Designing a minibinder against a Parcubacteria Nudix hydrolase domain

The target is a Nudix hydrolase domain-containing protein from the Parcubacteria group, and the sequence used here may be just one domain of it.

Target sequence: MREVVGSSPIPSIVKYKNPKVGVAVIIKKSGKILLIKRVGSHGSGTWAPPGGHIDFGESIINCAKRETREEVGIKIKNLKVIGFTEDFFKKEKKHYITIWVDSKWKSGKPKVGNDEMTEIGWFALKNLPKPLFLCFENFIRGGLSKIGRR

The starting design is a 74-residue minibinder: SGGDDDDEDDLDEEELDETAKEFAADVDEKIKKNPNGVIVLKALIRFLEEQPGSKLAKKMAKKLREILEKMEQQ

Predicted complex (target, then binder):
């Protein structure tokens, strides 16, 4: 389900500080991608790939590996940066930039690794679960074919 | 478990250049439609320049600075 701010009279000019930058990881296995069902202050109950914030001094690639291992317990290979999205979470006063990393499953069986998700699963790109997290929905609108060609 | 952290070094220069070009084109397209485009672009550049040792981040930042320069001239 897509969160849509209705006919707000508020201008689109954002009064937030510099956006926070995070990473989201597309993990491919046998024609499917790994998604988690989120729990938290924003996007609860929606499906997204694993991801998180980058630690100081950490590269994008290393962040993607670390977040994947921590959240879902698997190792990945063939990582490549494929795009970005930006999202505004007005209730939380957060402005996020998400860098998207494509990858392939290397080893391990996915399992829930923390309290930030309730479900985990492999889904075909043509049959994704709903509702999708806003950031992932925005990525798909602009970039899903990039996943399929790699 | 994080001992070998530089998988970006496994990409050849052509793959790095193409990745950076594609990323910059995506950024350029999206920020032109965003009233906060300069703020977003600066945040991305700062973030990328804080990735020591990443050839990919350096290439991406260079291309994004070119976009920023064009926007600030207009």
């Amino acid at each position: 389900m897509r969160e849509v701010v209705g006919s707000s009279p508020i201008p689109s000019i954002v009064k937030y500080k510099n956006p926070k930058v995070g990473v989201a990881v597309i993990i491919k296995k046998s024609g499917k991608i790994l998604l988690i069902k989120r729990v938290g202050s924003h996007g609860s109950g929606t499906w997204a790939p694993p991801g998180g914030h980058i630690d100081f001094g950490e590269s994008i690639i290393n962040c993607a590996k670390r977040e994947t291992r921590e959240e879902v317990g698997i190792k990945i290979k063939n990582l490549k940066v494929i795009g970005f999205t930006e999202d505004f979470f007005k209730k939380e006063k957060k402005h996020y930039i998400t860098i998207w990393v494509d990858s392939k499953w290397k080893s391990g069986k996915p399992k829930v690794g923390n309290d930030e998700m309730t479900e985990i699963g492999w889904f075909a790109l043509k049959n994704l679960p709903k509702p999708l997290f806003l950031c992932f929905e925005n990525f798909i609108r602009g970039g899903l074919s990039k996943i399929g060609r790699r | 478990s994080g001992g070998d952290d530089d998988d970006e070094d496994d990409l050849d220069e052509e793959e790095l250049d193409e990745t950076a070009k594609e990323f910059a084109a995506d950024v350029d397209e999206k920020i032109k439609k965003n009233p906060n485009g300069v703020i977003v672009l600066k945040a991305l550049i700062r973030f990328l320049e804080e990735q020591p040792g990443s050839k990919l981040a350096k290439k991406m930042a260079k291309k994004l600075r070119e976009i920023l320069e064009k926007m600030e001239q207009q």

The site on the target is built largely from strands, which carry Val21, Val23, Ile97, Ile99 and the stretch from Lys80 to Glu86. A helix contributes Ile60 and Ile61, and loops add Ile54 and Lys146. All structures here, and every verdict on how a mutation affects binding, are computed rather than measured.

The binder has an acidic N-terminal loop and three helices, and at the outset it cannot be placed reliably on the target. Each trial mutates the best design so far, called the template, and is compared with it. Mutated residues always belong to the binder.

1. Aspartate 26 in helix 1 goes to asparagine, and leucine 44 in helix 2 to methionine. Neither old residue has a known partner on the target. The pair is predicted to destabilize the complex and is dropped. One mutation removes a charge and the other makes a hydrophobic side chain more flexible, but the variant's position is also uncertain, so no contact explains the loss.

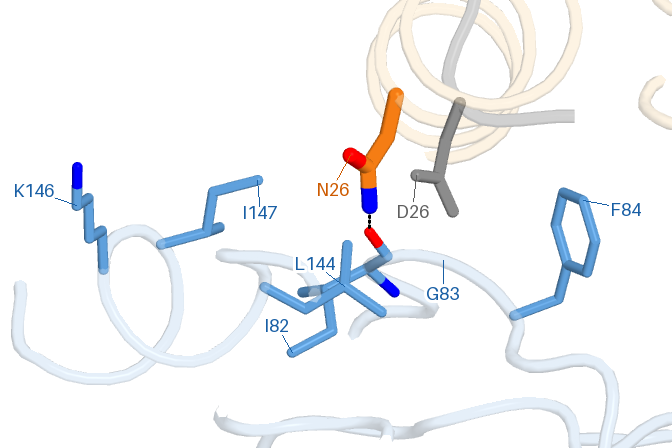
Aspartate 26 to asparagine near target Phe84 and Lys146, with the old side chain gray, the new one orange and target residues blue. Only one of the repeated predictions is pictured each time, with dashes for its possible hydrogen bonds; only those that persist from model to model count as bonds in the text.

2. Aspartate 26 to valine is combined with phenylalanine 47 to tryptophan in helix 2, again with no established contacts to start from. The result is expected to be a weaker binder. It finds no dependable orientation either. Valine generally suits helices poorly and tryptophan needs extra room, though neither effect can be shown to be the cause.

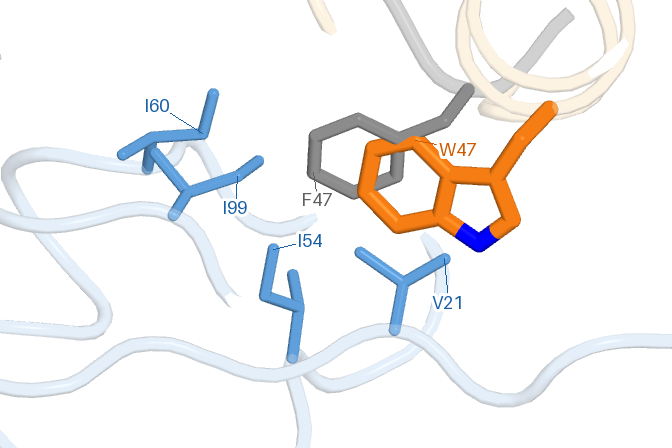
Phenylalanine 47 to tryptophan, with target Val21, Ile54, Ile60 and Ile99.

3. Both mutations fall in helix 1, at positions without assigned partners: leucine 16 to aspartate and glutamate 18 to lysine. Together they are predicted to destabilize the complex. Docking stays unresolved. Trading a leucine for aspartate might weaken the helix itself, but that is an inference from chemistry alone.

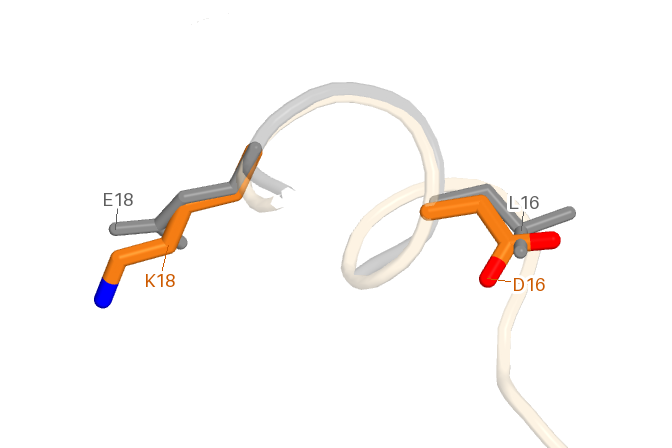
Glutamate 18 to lysine and leucine 16 to aspartate, with no target residue near enough to draw.

4. This trial changes aspartate 5 to asparagine in the N-terminal loop and aspartate 26 to tyrosine. What either aspartate touches is unknown. A weaker binder is expected. Removing these negative charges and adding an aromatic ring produces no trustworthy interface from which to read a reason.

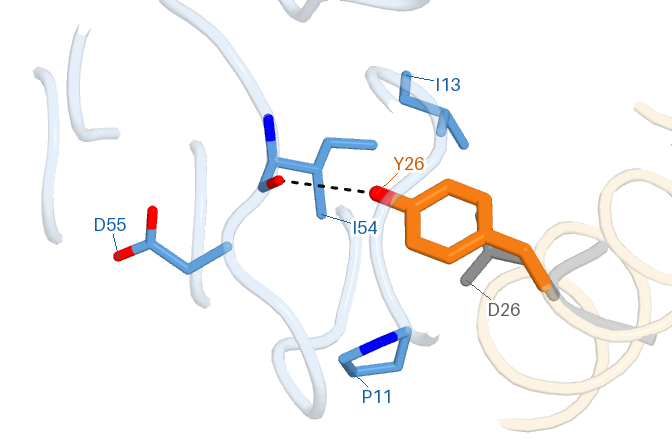
Aspartate 26 to tyrosine, with the old binder superposed on the new pose, beside target Pro11, Ile13, Ile54 and Asp55.

5. In helix 2, whose contacts are still undefined, leucine 44 goes to alanine and leucine 48 to isoleucine. The complex is predicted to be destabilized. The binder still has no settled position. Alanine gives up hydrophobic surface and isoleucine branches close to the backbone, so poorer helix packing is one possibility.

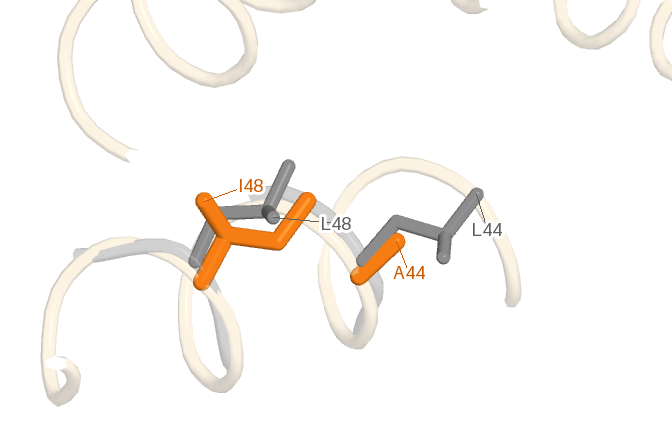
Leucine 44 to alanine and leucine 48 to isoleucine, with the old binder overlaid on the new pose and no target residue within drawing range.

6. Phenylalanine 23 to glutamate in helix 1 accompanies isoleucine 39 to threonine in helix 2. Neither old side chain can be matched to a target residue. This variant is expected to bind more weakly than the template. Its placement is unreliable too, so I can only suggest that it has lost hydrophobic surface useful for folding or docking.

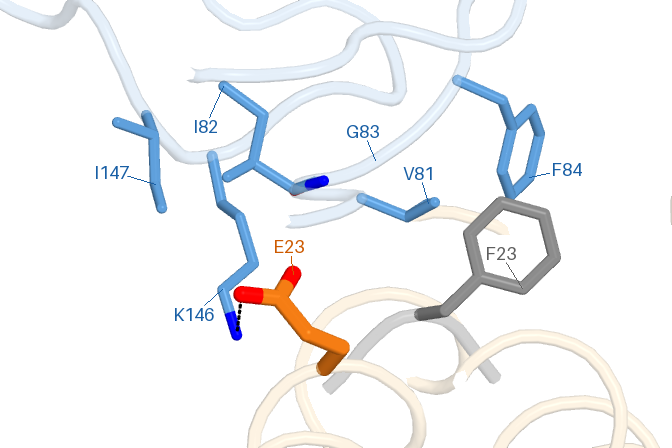
Phenylalanine 23 to glutamate, with target Val81, Gly83, Phe84 and Lys146.

7. Three acidic residues with no defined contacts become neutral: aspartate 7 to serine and glutamate 8 to glutamine in the N-terminal loop, and aspartate 26 to serine. The set is predicted to destabilize the complex. No clear binding mode emerges from trimming the negative charge, and the loss goes unexplained.

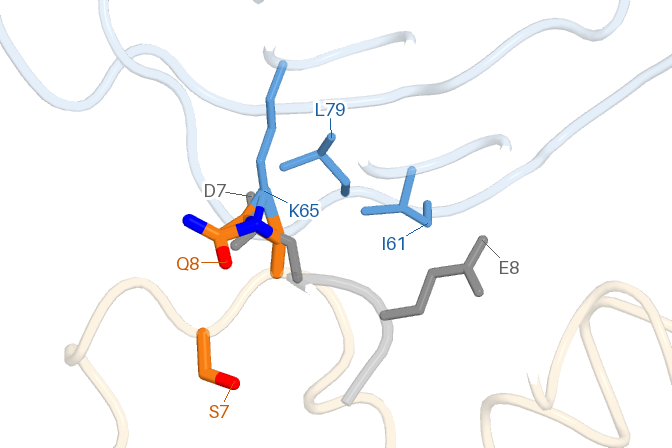
Glutamate 8 to glutamine and aspartate 7 to serine, with the old binder superposed on the new pose, near target Ile61, Lys65 and Leu79.

8. Glutamate 8 to arginine reverses a loop charge, and is paired with leucine 44 to methionine. The old residues' partners are again unknown. The design is expected to be a weaker binder, leaving the starting sequence as the template. With no credible docked structure, the effects of arginine and methionine cannot be told apart.

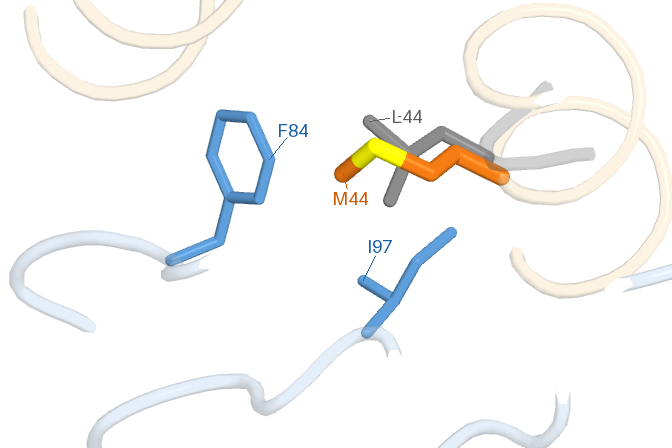
Leucine 44 to methionine, with target Phe84 and Ile97.

9. Asparagine 34, in the loop between helices 1 and 2, goes to methionine, and leucine 48 to phenylalanine. Neither has an established contact beforehand. The pair is predicted to stabilize the complex greatly, and this design becomes the template. The binder now has a well-defined position, with Met34 lying against target Phe84 and Glu86, and Phe48 against target Ile99. Larger hydrophobic side chains toward both ends of helix 2 plausibly help seat it on the target's nonpolar strands, although neither mutation can take the credit alone. Unchanged binder residues, including Phe23, Asp26 and Phe47, now have identifiable partners as well.

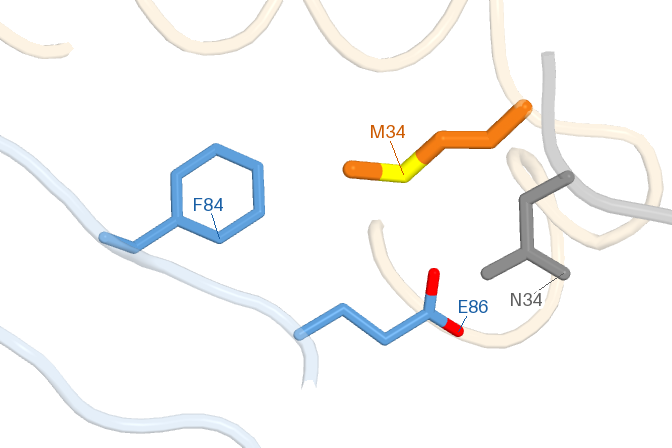
Asparagine 34 to methionine, with target Phe84 and Glu86.

10. Aspartate 4 goes to arginine and phenylalanine 23 to methionine. Asp4, in the N-terminal loop, makes no lasting contact, whereas Phe23 rests on target Val81, Gly83 and Phe84. A much weaker binder is expected, and the template stands. The variant can no longer be docked with confidence. A flat ring probably covers the backbone exposed at target Gly83 better than a flexible methionine does, though the charge reversal may contribute.

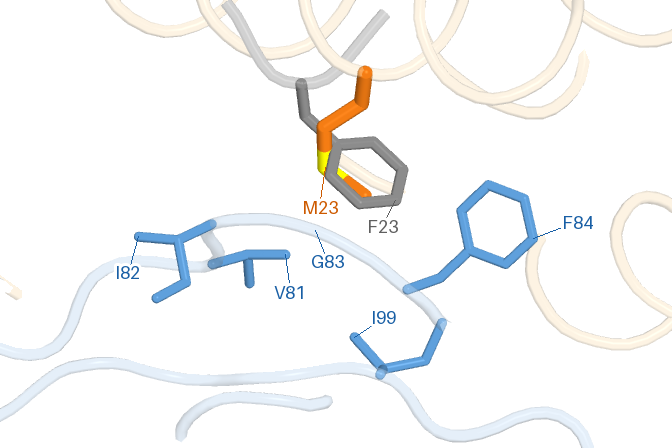
Phenylalanine 23 to methionine, with target Val81, Gly83, Phe84 and Ile99.

11. The mutations are aspartate 4 to alanine, aspartate 26 to glutamate and asparagine 36 to tyrosine. Asp4 has no regular partner, Asp26 forms a salt bridge with target Lys146, and loop residue Asn36 hydrogen-bonds to target Glu86. The combination is predicted to destabilize the complex severely. Ala4 stays free, Glu26 keeps the salt bridge and touches target Phe84, and Tyr36 exchanges the hydrogen bond for contact with target Ile13 and Phe88. Elsewhere, binder Val40 leaves target Phe84 and binder Leu56 leaves target Ile61. The larger side chains may gain their new contacts by nudging the whole binder out of place.

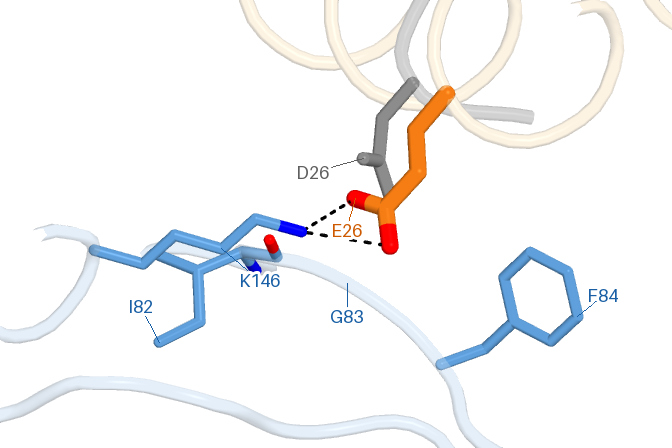
Aspartate 26 to glutamate, with target Ile82, Gly83, Phe84 and Lys146.

12. Serine 1 goes to glycine, methionine 34 back to asparagine, and phenylalanine 47 to tyrosine. The terminal Ser1 has no steady partner, Met34 covers target Phe84 and Glu86, and Phe47 sits among target Val21, Ile54, Ile60 and Ile99. This design is expected to be a far weaker binder. Its orientation becomes uncertain. The reversion presumably sacrifices the loop's hydrophobic contact, while tyrosine would bring a hydroxyl into a nonpolar pocket. Either could account for the result.

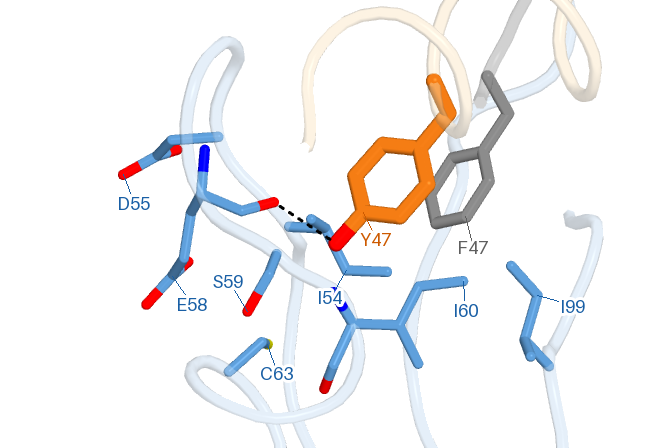
Phenylalanine 47 to tyrosine, with target residues including Ile54, Ile60 and Ile99.

13. Aspartate 26 to methionine is tried with phenylalanine 48 to valine. In the template, Asp26 pairs with target Lys146 and Phe48 touches target Ile99. A large destabilization of the complex is predicted. No new contacts can be assigned, because the docking is no longer reliable. Methionine cannot form the salt bridge, and valine is both smaller than phenylalanine and less comfortable in a helix, so both are suspects.

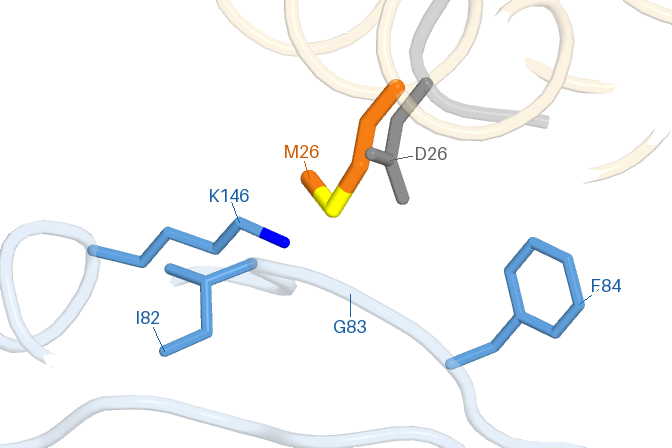
Aspartate 26 to methionine, with target Ile82, Gly83, Phe84 and Lys146.

14. This trial takes leucine 11 to glutamate, phenylalanine 47 to isoleucine and proline 52 to aspartate. Loop residue Leu11 makes no persistent contact, Phe47 occupies its hydrophobic pocket, and Pro52, in the loop after helix 2, lies on target Gly57. The variant is expected to bind much more weakly. Ile47 retains target Val21 and Ile54 but misses Ile60 and Ile99, and neither new acid engages the target. Binder Phe48 moves from target Ile99 to Ile60, while binder Val40 and Leu56 lose target Phe84 and Ile61, respectively. Isoleucine seems to underfill the pocket, and removing proline may also loosen the loop.

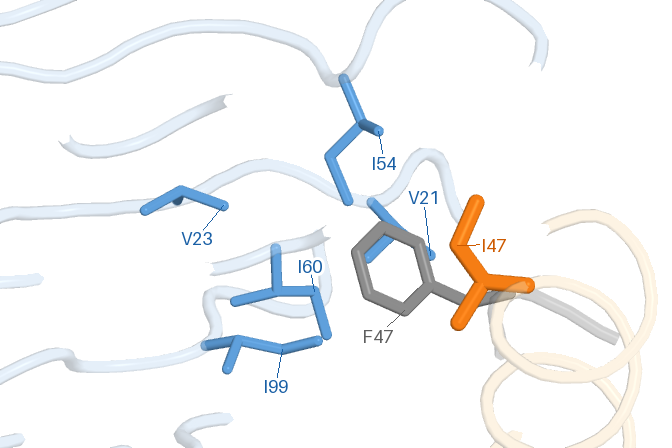
Phenylalanine 47 to isoleucine, with target Val21, Val23, Ile54, Ile60 and Ile99.

15. Aspartate 4, unengaged in the template, goes to asparagine, and leucine 56, which touches target Ile61 from helix 3, to methionine. These mutations are predicted to destabilize the complex sharply. Asn4 finds no partner, while Met56 keeps target Ile61 and adds Val81. Binder Phe48 gains target Ile60, but both it and binder Leu44 lose target Ile99. The longer side chain may shift helix 2 away from the strands, although these contacts hardly explain so large an effect.

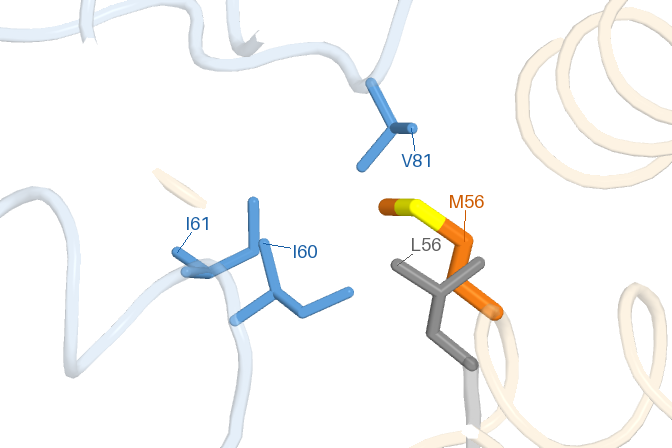
Leucine 56 to methionine, with target Ile60, Ile61 and Val81.

16. Aspartate 4 goes to glutamate, leucine 44 to methionine, and methionine 71 in helix 3 to leucine. Of the old residues, only Leu44 consistently meets the target, at Phe84 and Ile99. The design is expected to be a stronger binder and becomes the template. Met44 keeps both partners and also reaches target Ile97, while Glu4 and Leu71 make no steady contact. Binder Phe47 gains target Val23, though binder Phe48 loses target Ile99 and binder Lys30 loses a hydrogen bond to the backbone of target Phe84. A flexible methionine fitting the hydrophobic strands is the likeliest reason, but it is not isolated. The same mutation appeared in the unfavorable trials 1 and 8, so any benefit may depend on an already seated binder or on the accompanying mutations.

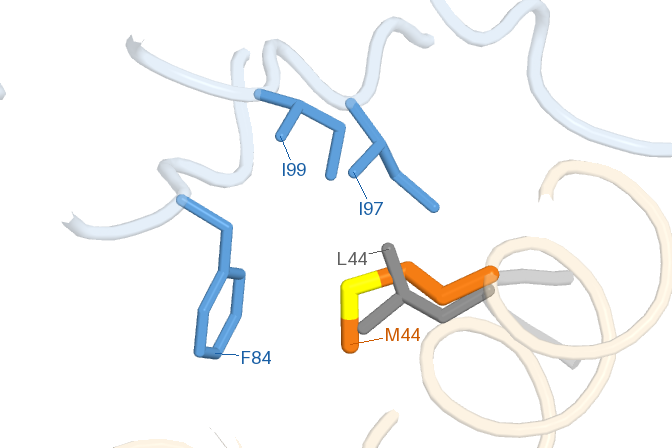
Leucine 44 to methionine, with target Phe84, Ile97 and Ile99.

The best design overall comes from trial 16. It carries Met34 and Phe48 from trial 9, plus Glu4, Met44 and Leu71. Its modelled interface is confident, and it is expected to be a far stronger binder than the starting design.

Final sequence: SGGEDDDEDDLDEEELDETAKEFAADVDEKIKKMPNGVIVLKAMIRFFEEQPGSKLAKKMAKKLREILEKLEQQ

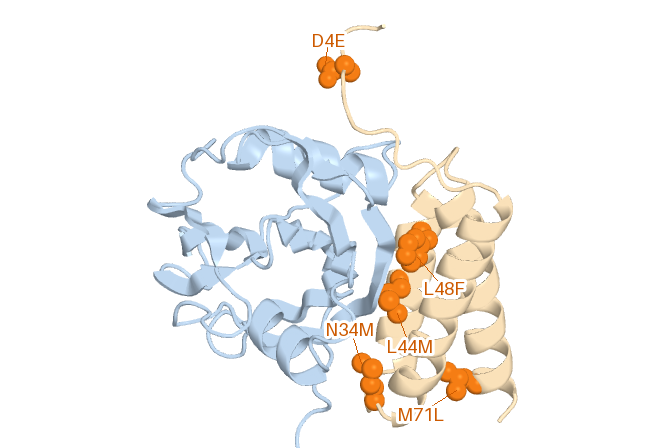
The whole final complex, with the target pale blue, the binder pale orange and side chains that differ from the start as orange spheres.

Against this target, the predictions favor broad hydrophobic coverage of the strands, anchored by phenylalanine rings. Binder Phe23 lies over target Val81, Gly83 and Phe84, and binder Phe47 fills the pocket formed by target Val21, Val23, Ile54, Ile60 and Ile99. Flexible nonpolar side chains appear to suit binder position 34, against target Phe84, and position 44, across target Phe84, Ile97 and Ile99. Phenylalanine at binder position 48 arrived with the large gain and seems worth keeping, though it ends without a steady target contact. Around this core, the favored designs keep short polar side chains, with binder Asp26 paired to target Lys146 and binder Asn36 to target Glu86. The final model also has a salt bridge from binder Glu22 to target Lys80, which no trial tests.

The predictions disfavor designs that replace the ring at binder position 23, shrink it or add a hydroxyl at 47, put valine at 48, remove Pro52, or lengthen the side chains at 26, 36 or 56. Each warning is provisional, because these mutations all came in combinations. A new contact is best judged by what happens across the whole interface, since several mutations reach extra target residues in designs that lose packing elsewhere and are predicted to bind much more weakly.